Engineer: The target is the sulfur carrier protein ThiS from Bacteroidales: MNITINDVPLTLPSGSMLSDALAAKEIKLSGIATALNGTVIPAGRRQSTPLSEGDKIVIIKAFYGG

The starting antibody Fv, with heavy and light chains each numbered sequentially, is: VH: QVQLQQSGPGLVKPSQTLSLTCGISGDSISSSLSQYNWLRQSPSRGLEWLGRTYPGKGWENDYAVSMKSRITINPDTSRNQFSLQLNSVTPEDTAVYYCARFKFIETGGYYEVNYVWGRGTLVTVSS VL: QSVLTQPPSASGTPGQRVTISCSGSSSNIGDNGVNWYQQVPGKPPKLLIYYDDDRPSGVSDRFSGSKSGTSASLAISGLQSEDEADYYCEAEDSSTSDEVFGGGTKLTVL

In silico complex, binder last:
Amino acid sequence: MNITINDVPLTLPSGSMLSDALAAKEIKLSGIATALNGTVIPAGRRQSTPLSEGDKIVIIKAFYGG
Amino acid sequence: QVQLQQSGPGLVKPSQTLSLTCGISGDSISSSLSQYNWLRQSPSRGLEWLGRTYPGKGWENDYAVSMKSRITINPDTSRNQFSLQLNSVTPEDTAVYYCARFKFIETGGYYEVNYVWGRGTLVTVSS
Amino acid sequence: QSVLTQPPSASGTPGQRVTISCSGSSSNIGDNGVNWYQQVPGKPPKLLIYYDDDRPSGVSDRFSGSKSGTSASLAISGLQSEDEADYYCEAEDSSTSDEVFGGGTKLTVL
């Protein structure tokens, strides 16, 4: 199944969860928020949020200026 | 400019249901990247999160573990409002209750947070 | 008992830098972003810092946040009399999706 993270394509097995997509891109999880198709997904739900073909994931991070 | 207007009774008897409503002006309750919270604050327990509702495939809810057995939060998209119902109240539920809206706003390829709180409603649970 | 631990009070004189600590666990502060709120008496809390160290538009750069392990810190530089308020930390708990708060710190400006 084909999805995007911040507009970058990613292919994952059918049945993958949001947490699987984050792990596949080796995204550091501390201090980030994630949205799936315009919905902010709490960190506690990442492992139980299924992905579908064409899903759009947005990583919303804190940028540290120091 | 988004504003929240809270309404509901300030006095509730023990064992009854506390019901509050929060209206949103200046934006749709269904806008993306938004979450709608109920919280409360008392001198003895401080600031407590009660739960949230937010748009997804339908509407999703998360409730505080300590509150799950007694709480319901419902969106009303036709009235641009969301409500709190807390069943079987005791005097320990006396608090100032807040509604609040958390939203990410995309600006020029980055995101900012807008977090707006209602003014609060004192609810006293007493015989 | 609040889930996150803050000192109940802090103080400083105008112009000083003060810090307020917030201690939690791996499932909240360790894994998730920490928010900080200022509350002036009679008003609702106001977001100062989100996701460890970001500031919303309109919040002075005198306020900064940091995190190390399961502890977070709010720093206020150039302390002013209007900074006298209560300060709360908050984080999501990744095991429950609950938002959890500290007990608050009353800051006095001497």
């Amino acid at each position: 199944m084909n999805i995007t993270i911040n507009d970058v394509p990613l292919t994952l097995p059918s049945g993958s969860m949001l947490s699987d997509a984050l792990a596949a891109k080796e995204i550091k999880l501390s201090g980030i928020a994630t949205a799936l198709n315009g919905t902010v997904i709490p960190a506690g739900r990442r492992q139980s949020t299924p992905l579908s073909e064409g899903d759009k994931i947005v990583i919303i991070k804190a940028f540290y200026g120091g | 400019q988004v504003q929240l207007q809270q309404s509901g009774p300030g006095l509730v008897k023990p064992s009854q249901t506390l019901s509050l409503t929060c209206g949103i002006s200046g934006d749709s309750i269904s806008s993306s990247l938004s979450q709608y919270n109920w919280l409360r604050q008392s001198p003895s327990r401080g600031l407590e999160w009660l739960g949230r509702t937010y748009p997804g495939k339908g509407w999703e809810n998360d409730y505080a573990v300590s509150m799950k057995s007694r709480i319901t939060i419902n969106p009303d998209t036709s009235r641009n409002q969301f409500s709190l119902q807390l069943n079987s109240v005791t005097p320990e539920d006396t608090a100032v209750y807040y509604c609040a809206r958390f939203k990410f706003i995309e600006t020029g390829g980055y995101y900012e947070v807008n977090y707006v709180w209602g003014r609060g409603t004192l609810v006293t649970v007493s015989s | 008992q609040s889930v996150l631990t803050q000192p109940p009070s802090a103080s400083g004189t105008p112009g000083q830098r003060v810090t307020i600590s917030c201690s939690g666990s791996s499932s909240n502060i360790g894994d998730n972003g920490v928010n900080w709120y200022q509350q002036v008496p009679g008003k609702p809390p106001k977001l100062l810092i989100y996701y460890d160290d970001d500031r919303p538009s309109g919040v002075s750069d005198r306020f900064s946040g940091s995190k190390s392990g399961t502890s977070a810190s709010l720093a206020i530089s150039g302390l002013q009399s209007e900074d006298e308020a209560d300060y709360y930390c908050e984080a999501e708990d990744s095991s429950t999706s609950d938002e959890v708060f500290g007990g608050g710190t009353k800051l006095t400006v001497l």

Analyst: All structures and outcomes here are computed from models of the binding interface, not measured.

Engineer: Does light p.Glu92Asp improve or worsen predicted binding?

Analyst: It worsens it. Light Glu92, in CDR-L3, rests against target Pro42 and Ala43 and hydrogen-bonds to the backbone of Ala43 and Gly44. The aspartate variant cannot be placed reliably. The charge is unchanged, so the shorter reach may be the problem. The starting design remains the parent sequence.

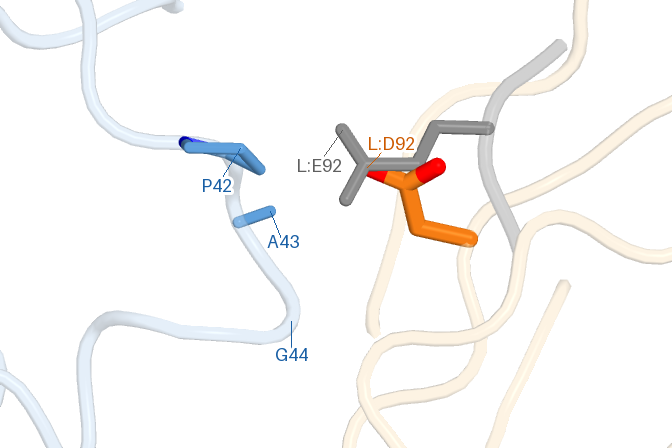
Light p.Glu92Asp, with the old side chain gray, the new one orange, and target Pro42, Ala43 and Gly44 blue. Throughout, dashed lines are the polar contacts of just the one model drawn; the text follows the consensus of the predictions, so the two can differ.

Engineer: Is it correct that light p.Asp31Tyr is predicted to outperform the parent sequence?

Analyst: Incorrect; they are on par. In CDR-L1, the aspartate grazes target Leu29, Ser30 and Gly31. Tyrosine settles against Leu29, but that contact brings no clear advantage, so aspartate stays.

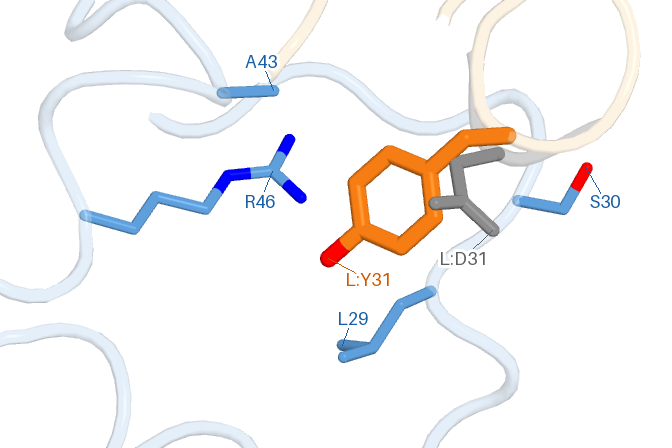
Light p.Asp31Tyr with target Leu29, Ser30, Ala43 and Arg46.

Engineer: Is light p.Asp52Glu modelled as a tighter or looser binder?

Analyst: Neither; predicted affinity is about the same. This CDR-L2 aspartate only skims target Ser30 and Gly31. The longer glutamate hydrogen-bonds to Ser30, and light Tyr51 gains a hydrogen bond to the target Ile32 backbone. These bonds may merely replace ones to water. The substitution is dropped.

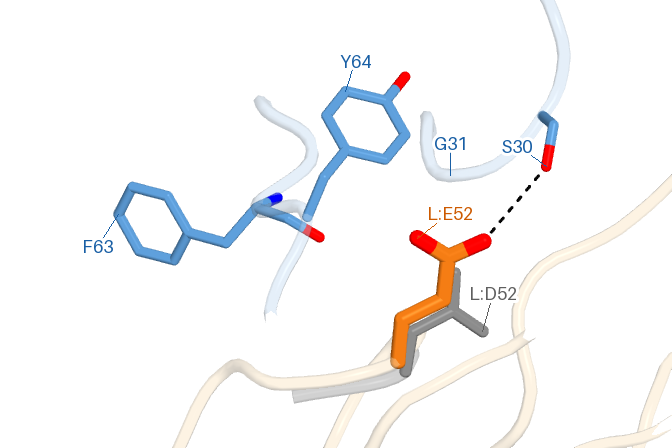
Light p.Asp52Glu with target Ser30, Gly31, Phe63 and Tyr64.

Engineer: True or false: heavy p.Gln35Leu costs some predicted binding.

Analyst: False; modelled binding is retained. Glutamine in CDR-H1 lies against target Val40 and hydrogen-bonds to its backbone, while leucine keeps only the packing. Elsewhere, light Asp53 gains a salt bridge to target Lys61, and heavy Ser32 loses its packing against target Gly38. The changes may cancel, and glutamine stays.

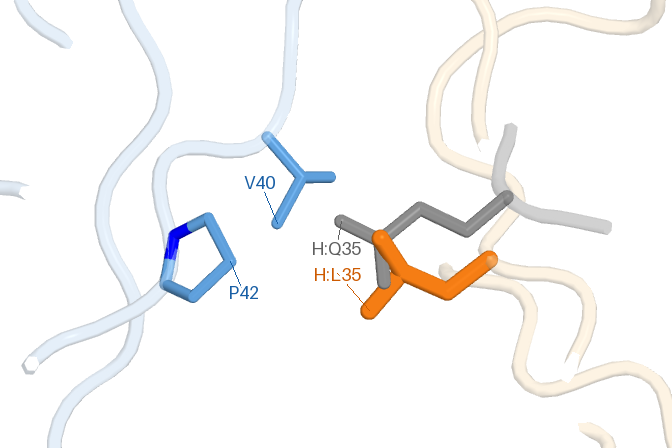
Heavy p.Gln35Leu with target Val40 and Pro42.

Engineer: Verdict on light p.Asn32Val?

Analyst: Beneficial, by prediction. The CDR-L1 asparagine brushes target Gly31 and Ala43, and valine brushes only Ala43, so the contacts do not explain the gain. A branched, nonpolar side chain might favor a useful loop shape. Light Val32 enters the parent sequence.

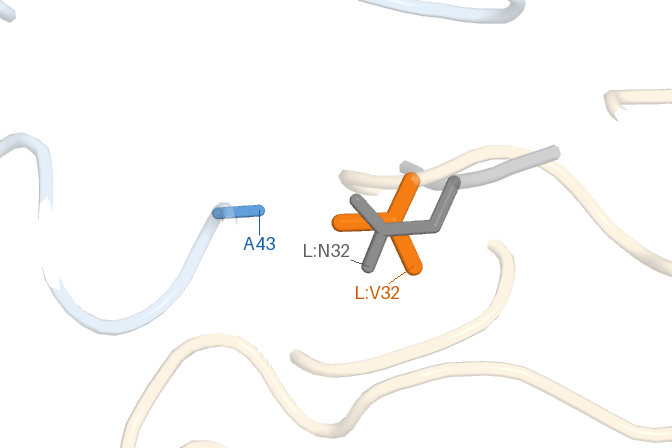
Light p.Asn32Val with target Ala43.

Engineer: Can you tell me whether light p.Asp53Glu improves or worsens modelled binding?

Analyst: Neither; it looks neutral. The CDR-L2 aspartate sits against target Tyr64, whereas glutamate makes only a glancing contact with target Lys61. Either acid seems acceptable here, and the parent sequence keeps aspartate.

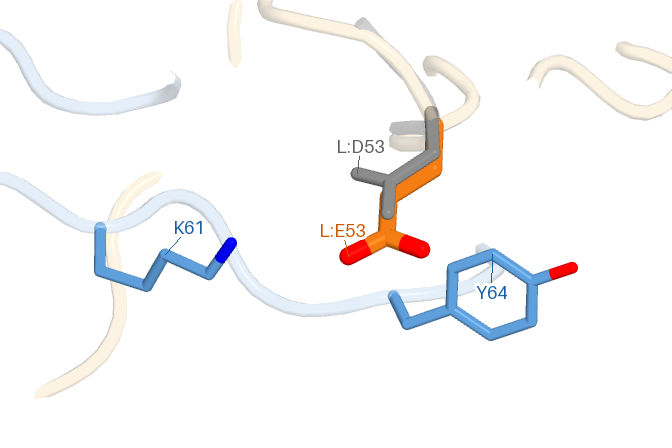
Light p.Asp53Glu with target Lys61 and Tyr64.

Engineer: Is it correct to expect heavy p.Tyr111Met to outperform the parent sequence?

Analyst: Incorrect; it is predicted to underperform. The CDR-H3 tyrosine covers Val58 and Ile60 on a target strand, but methionine holds only Ile60. A broad, rigid ring probably spans this hydrophobic surface better than a slim, flexible chain. Tyrosine stays.

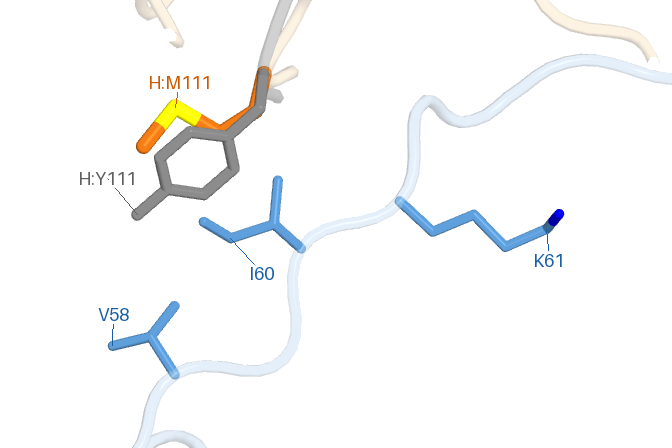
Heavy p.Tyr111Met with target Val58, Ile60 and Lys61.

Engineer: Relative to the parent sequence, is light p.Ser94Asp predicted to be tighter or looser?

Analyst: Neither; computed affinity roughly matches. Serine in CDR-L3 lightly touches target Ala43 and Gly44. Aspartate fits more closely against Ala43, and heavy Glu112 picks up contact with target Phe63. The extra packing makes no evident difference, so the substitution is set aside.

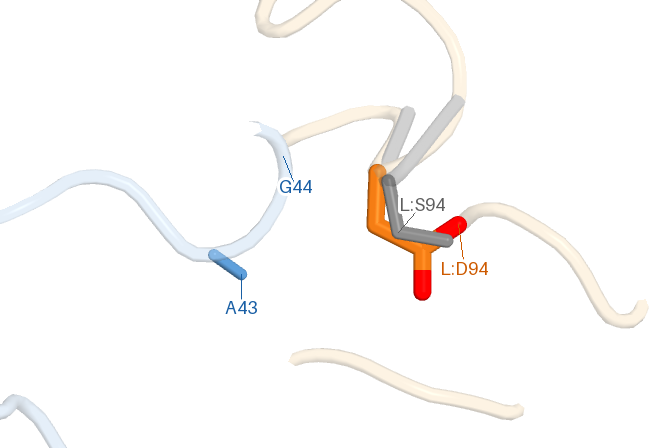
Light p.Ser94Asp with target Ala43 and Gly44.

Engineer: True or false: heavy p.Phe104Ile together with heavy p.Tyr111Arg costs predicted binding.

Analyst: True, and the computed loss is large. In CDR-H3, heavy Phe104 nestles against target Ala33, Val40 and Ile60, while heavy Tyr111 covers target Val58 and Ile60. The variant yields no dependable binding arrangement. Removing both rings and bringing a charge to a hydrophobic patch is a plausible cause, though this step cannot separate the two substitutions. Neither is kept.

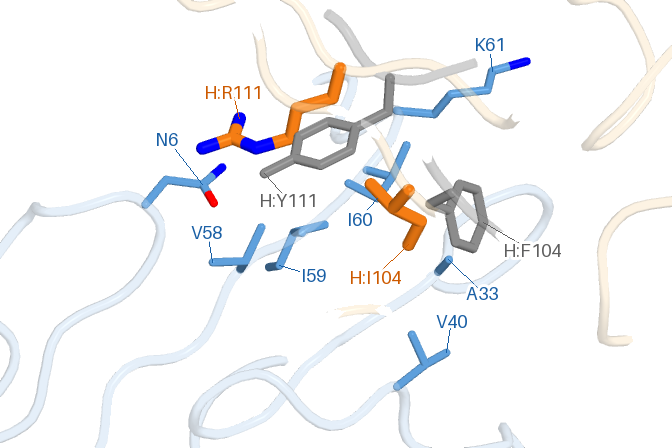
Heavy p.Phe104Ile and p.Tyr111Arg with target residues including Ala33, Val40, Val58 and Ile60.

Engineer: Verdict on light p.Ser97Gln?

Analyst: Detrimental, in the model. The CDR-L3 serine skirts target Pro42, Gly44 and Arg45. Glutamine presses against Gly44 and hydrogen-bonds to its backbone, so the contacts alone do not account for the decline. Confining a longer polar side chain may cost more than the bond returns. Serine stays.

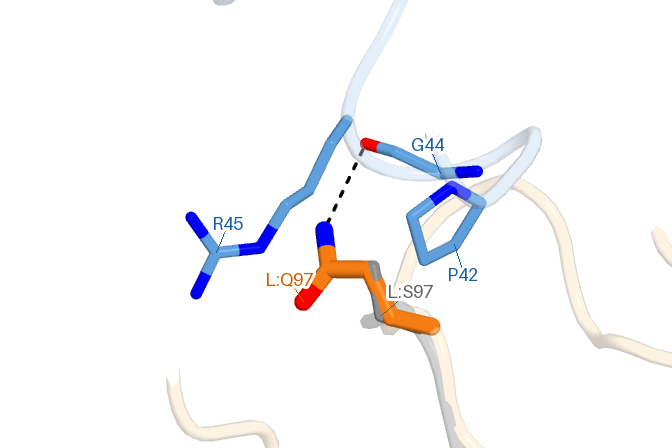
Light p.Ser97Gln with target Pro42, Gly44 and Arg45.

Engineer: Does heavy p.Ser32Asp improve or worsen predicted binding?

Analyst: Neither; it appears neutral. In the current parent sequence, this CDR-H1 serine just reaches target Gly38. Aspartate makes fuller contact there but forms no salt bridge with its new charge, and it is not carried forward.

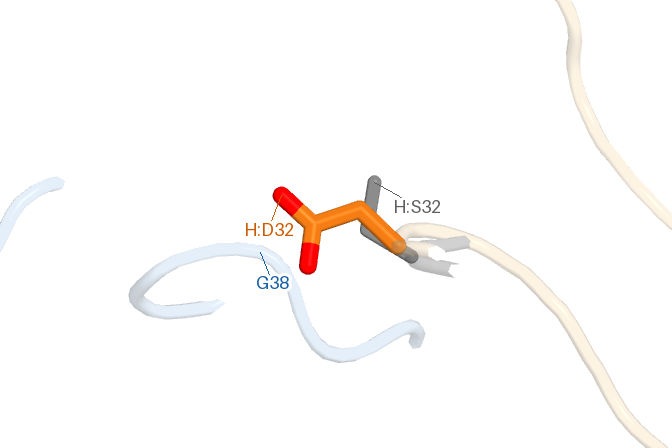
Heavy p.Ser32Asp with target Gly38.

Engineer: Is it correct that heavy p.Tyr54Trp beats the parent sequence in modelled binding?

Analyst: Incorrect; it underperforms. The CDR-H2 tyrosine leans on target Thr39 and Pro42. Tryptophan keeps Pro42, reaches target Arg45 and hydrogen-bonds to the target Val40 backbone, but gives up Thr39. The bulkier ring may suit this loop less well despite the new bond. Tyrosine is retained.

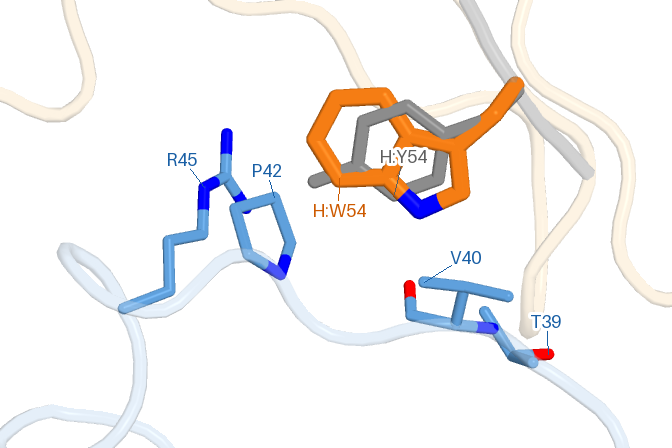
Heavy p.Tyr54Trp with target Thr39, Val40, Pro42 and Arg45.

Engineer: Is light p.Glu92Val expected to give a tighter or looser binder?

Analyst: Far looser, by prediction. Glutamate contacts target Pro42 and bonds to the backbone of Ala43 and Gly44, where a helix begins. Valine's side chain cannot form such bonds, and the variant has no trustworthy placement. Helix starts expose backbone NH groups that welcome a carboxylate. Since aspartate also fares worse, both length and chemistry probably matter. Glutamate stays.

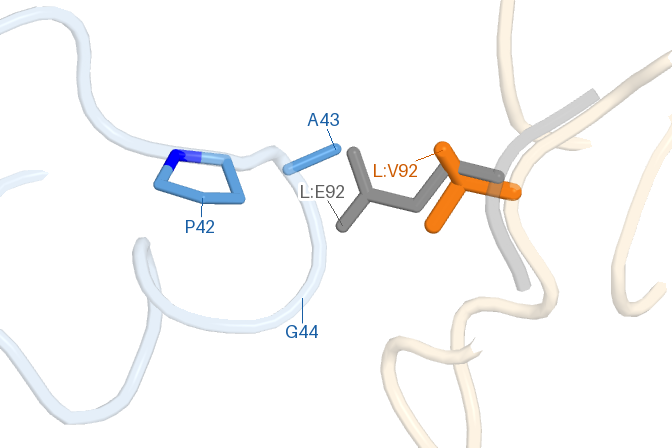
Light p.Glu92Val laid onto the earlier design's pose, with target Pro42, Ala43 and Gly44.

Engineer: True or false: light p.Val34Ala sacrifices some predicted binding.

Analyst: False; it gains binding in the model. Neither residue at this CDR-L1 position makes lasting contact with the target, but light Val32 acquires a backbone-to-backbone hydrogen bond with target Gly31. The smaller side chain may act indirectly by letting the loop settle differently. Light Ala34 joins the parent sequence.

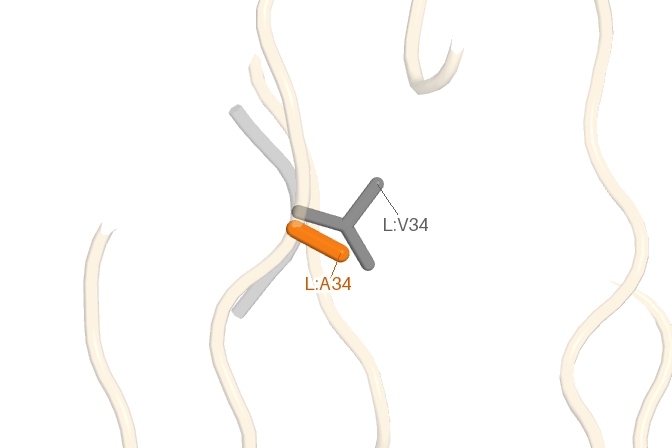
Light p.Val34Ala, with no target residue near enough to be drawn.

Engineer: Verdict on light p.Asp53Phe combined with light p.Asp54Glu?

Analyst: Strongly detrimental, as computed. In the parent sequence, light Asp53 now forms a salt bridge with target Lys61, and light Asp54 lies against that same lysine. Phenylalanine finds no stable contact, while glutamate shifts to target Ala62 and Phe63 and hydrogen-bonds to the Tyr64 backbone. Light Val32 also loses its packing against target Ala43. The broken charge pair may contribute, but neither substitution is isolated. Both are discarded.

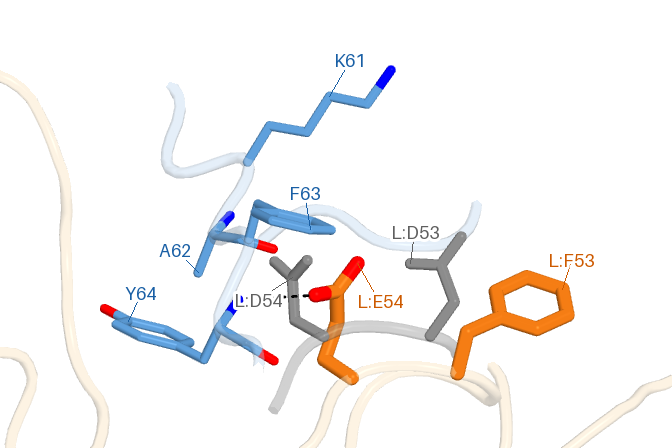
Light p.Asp53Phe and p.Asp54Glu with target Lys61, Ala62, Phe63 and Tyr64.

Engineer: Can you tell me whether heavy p.Leu33Phe improves or worsens computed binding?

Analyst: Neither; it looks neutral. Leucine in CDR-H1 rests on target Gly38 and Val40, and phenylalanine extends that footprint to Ala35 and Ile60. Both keep a main-chain hydrogen bond to the Gly38 backbone. There seems to be room for a ring but little reward for it, so leucine stays.

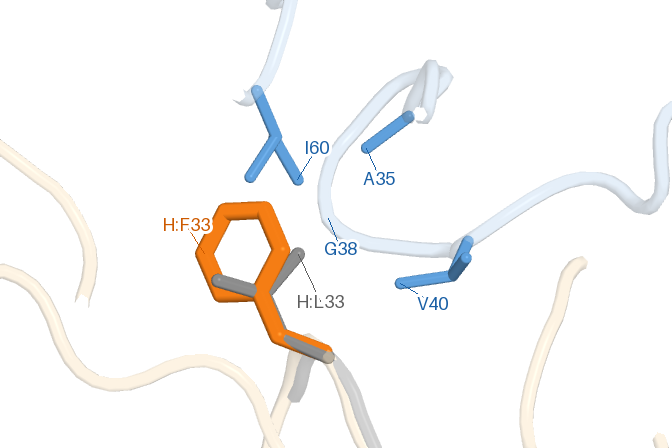
Heavy p.Leu33Phe with target Ala35, Gly38, Val40 and Ile60.

Engineer: Is it correct that heavy p.Gly56Pro plus heavy p.Phe104Tyr is predicted to outperform the parent sequence?

Analyst: Incorrect; the pair underperforms. Proline in CDR-H2 firms up glycine's faint contact with target Thr39. Tyrosine keeps phenylalanine's contacts with target Ala33, Val40 and Ile60, and heavy Tyr110 newly meets target Phe63. Nothing there explains the loss. Proline might strain the loop, or the hydroxyl might sit poorly among nonpolar groups, but this step cannot distinguish them. Neither is kept.

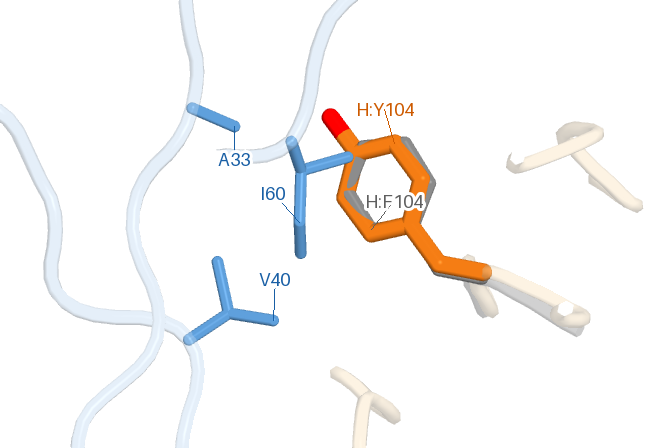
Heavy p.Phe104Tyr with target Ala33, Val40 and Ile60.

Engineer: With heavy p.Asn61His and light p.Gly30Asp together, is predicted binding tighter or looser?

Analyst: Tighter, in the model. Histidine in CDR-H2 preserves asparagine's backbone hydrogen bond to target Arg45. In CDR-L1, glycine only grazes target Ser30, whereas aspartate hydrogen-bonds to it through its own backbone. That bond may help, but the credit belongs to the pair, and both enter the parent sequence.

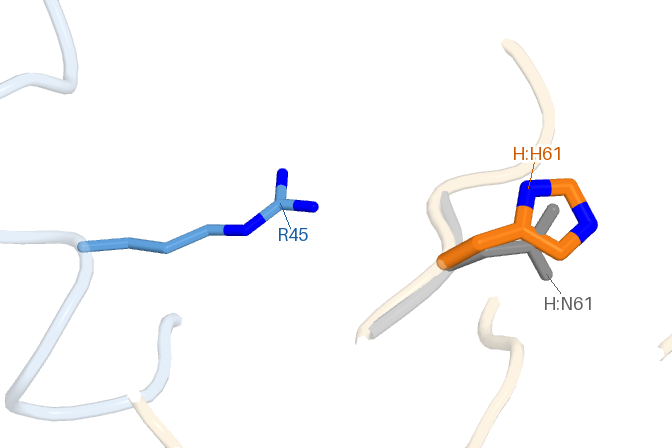
Heavy p.Asn61His with target Arg45.

Engineer: Which design comes out best overall?

Analyst: The one carrying heavy p.Asn61His with light p.Gly30Asp, p.Asn32Val and p.Val34Ala. It is predicted to bind far better than the start, with moderate confidence in the modelled interface. Its sequence is: VH: QVQLQQSGPGLVKPSQTLSLTCGISGDSISSSLSQYNWLRQSPSRGLEWLGRTYPGKGWEHDYAVSMKSRITINPDTSRNQFSLQLNSVTPEDTAVYYCARFKFIETGGYYEVNYVWGRGTLVTVSS VL: QSVLTQPPSASGTPGQRVTISCSGSSSNIDDVGANWYQQVPGKPPKLLIYYDDDRPSGVSDRFSGSKSGTSASLAISGLQSEDEADYYCEAEDSSTSDEVFGGGTKLTVL

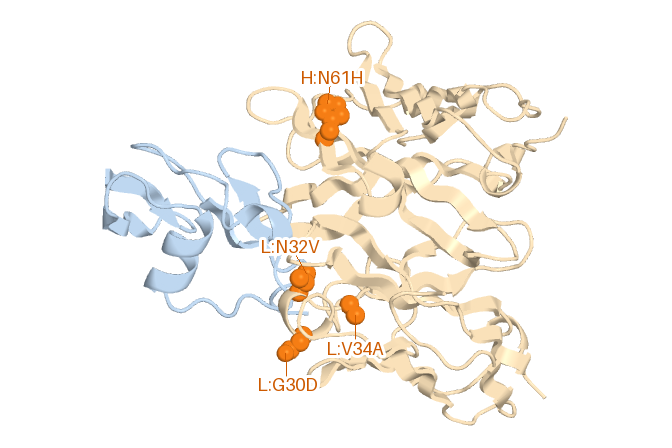
The whole final complex, with the target pale blue, the binder pale orange and side chains that differ from the start as orange spheres.

Engineer: What does this target want from a binder?

Analyst: The predictions favor aromatic rings, heavy Phe104 and Tyr111, over the hydrophobic patch of target Ala33, Val40, Val58 and Ile60. They also favor the long acidic side chain of light Glu92 at the start of the target helix, and the ring of heavy Tyr54 against target Thr39 and Pro42.

Around that core, the best model pairs acids with the target's basic residues: light Asp53 and Asp54 with target Lys61, and heavy Glu60 and Asp62 with target Arg45. Backbone bonds link heavy Leu33 to target Gly38, and light Asp30 and Val32 to target Ser30 and Gly31. In that light loop, valine at 32 and a small alanine at 34 are favored, perhaps for the shape they allow.

The predictions argue against shortening light Glu92 or making it nonpolar, giving up the heavy Tyr111 ring, or enlarging heavy Tyr54 or light Ser97. Replacing heavy Phe104 or removing the charge of light Asp53 also looks risky, though that evidence comes only from paired substitutions. Extra contacts alone often leave predicted binding no better, so the favored binder keeps its core intact and refines the light CDR-L1 loop beside it.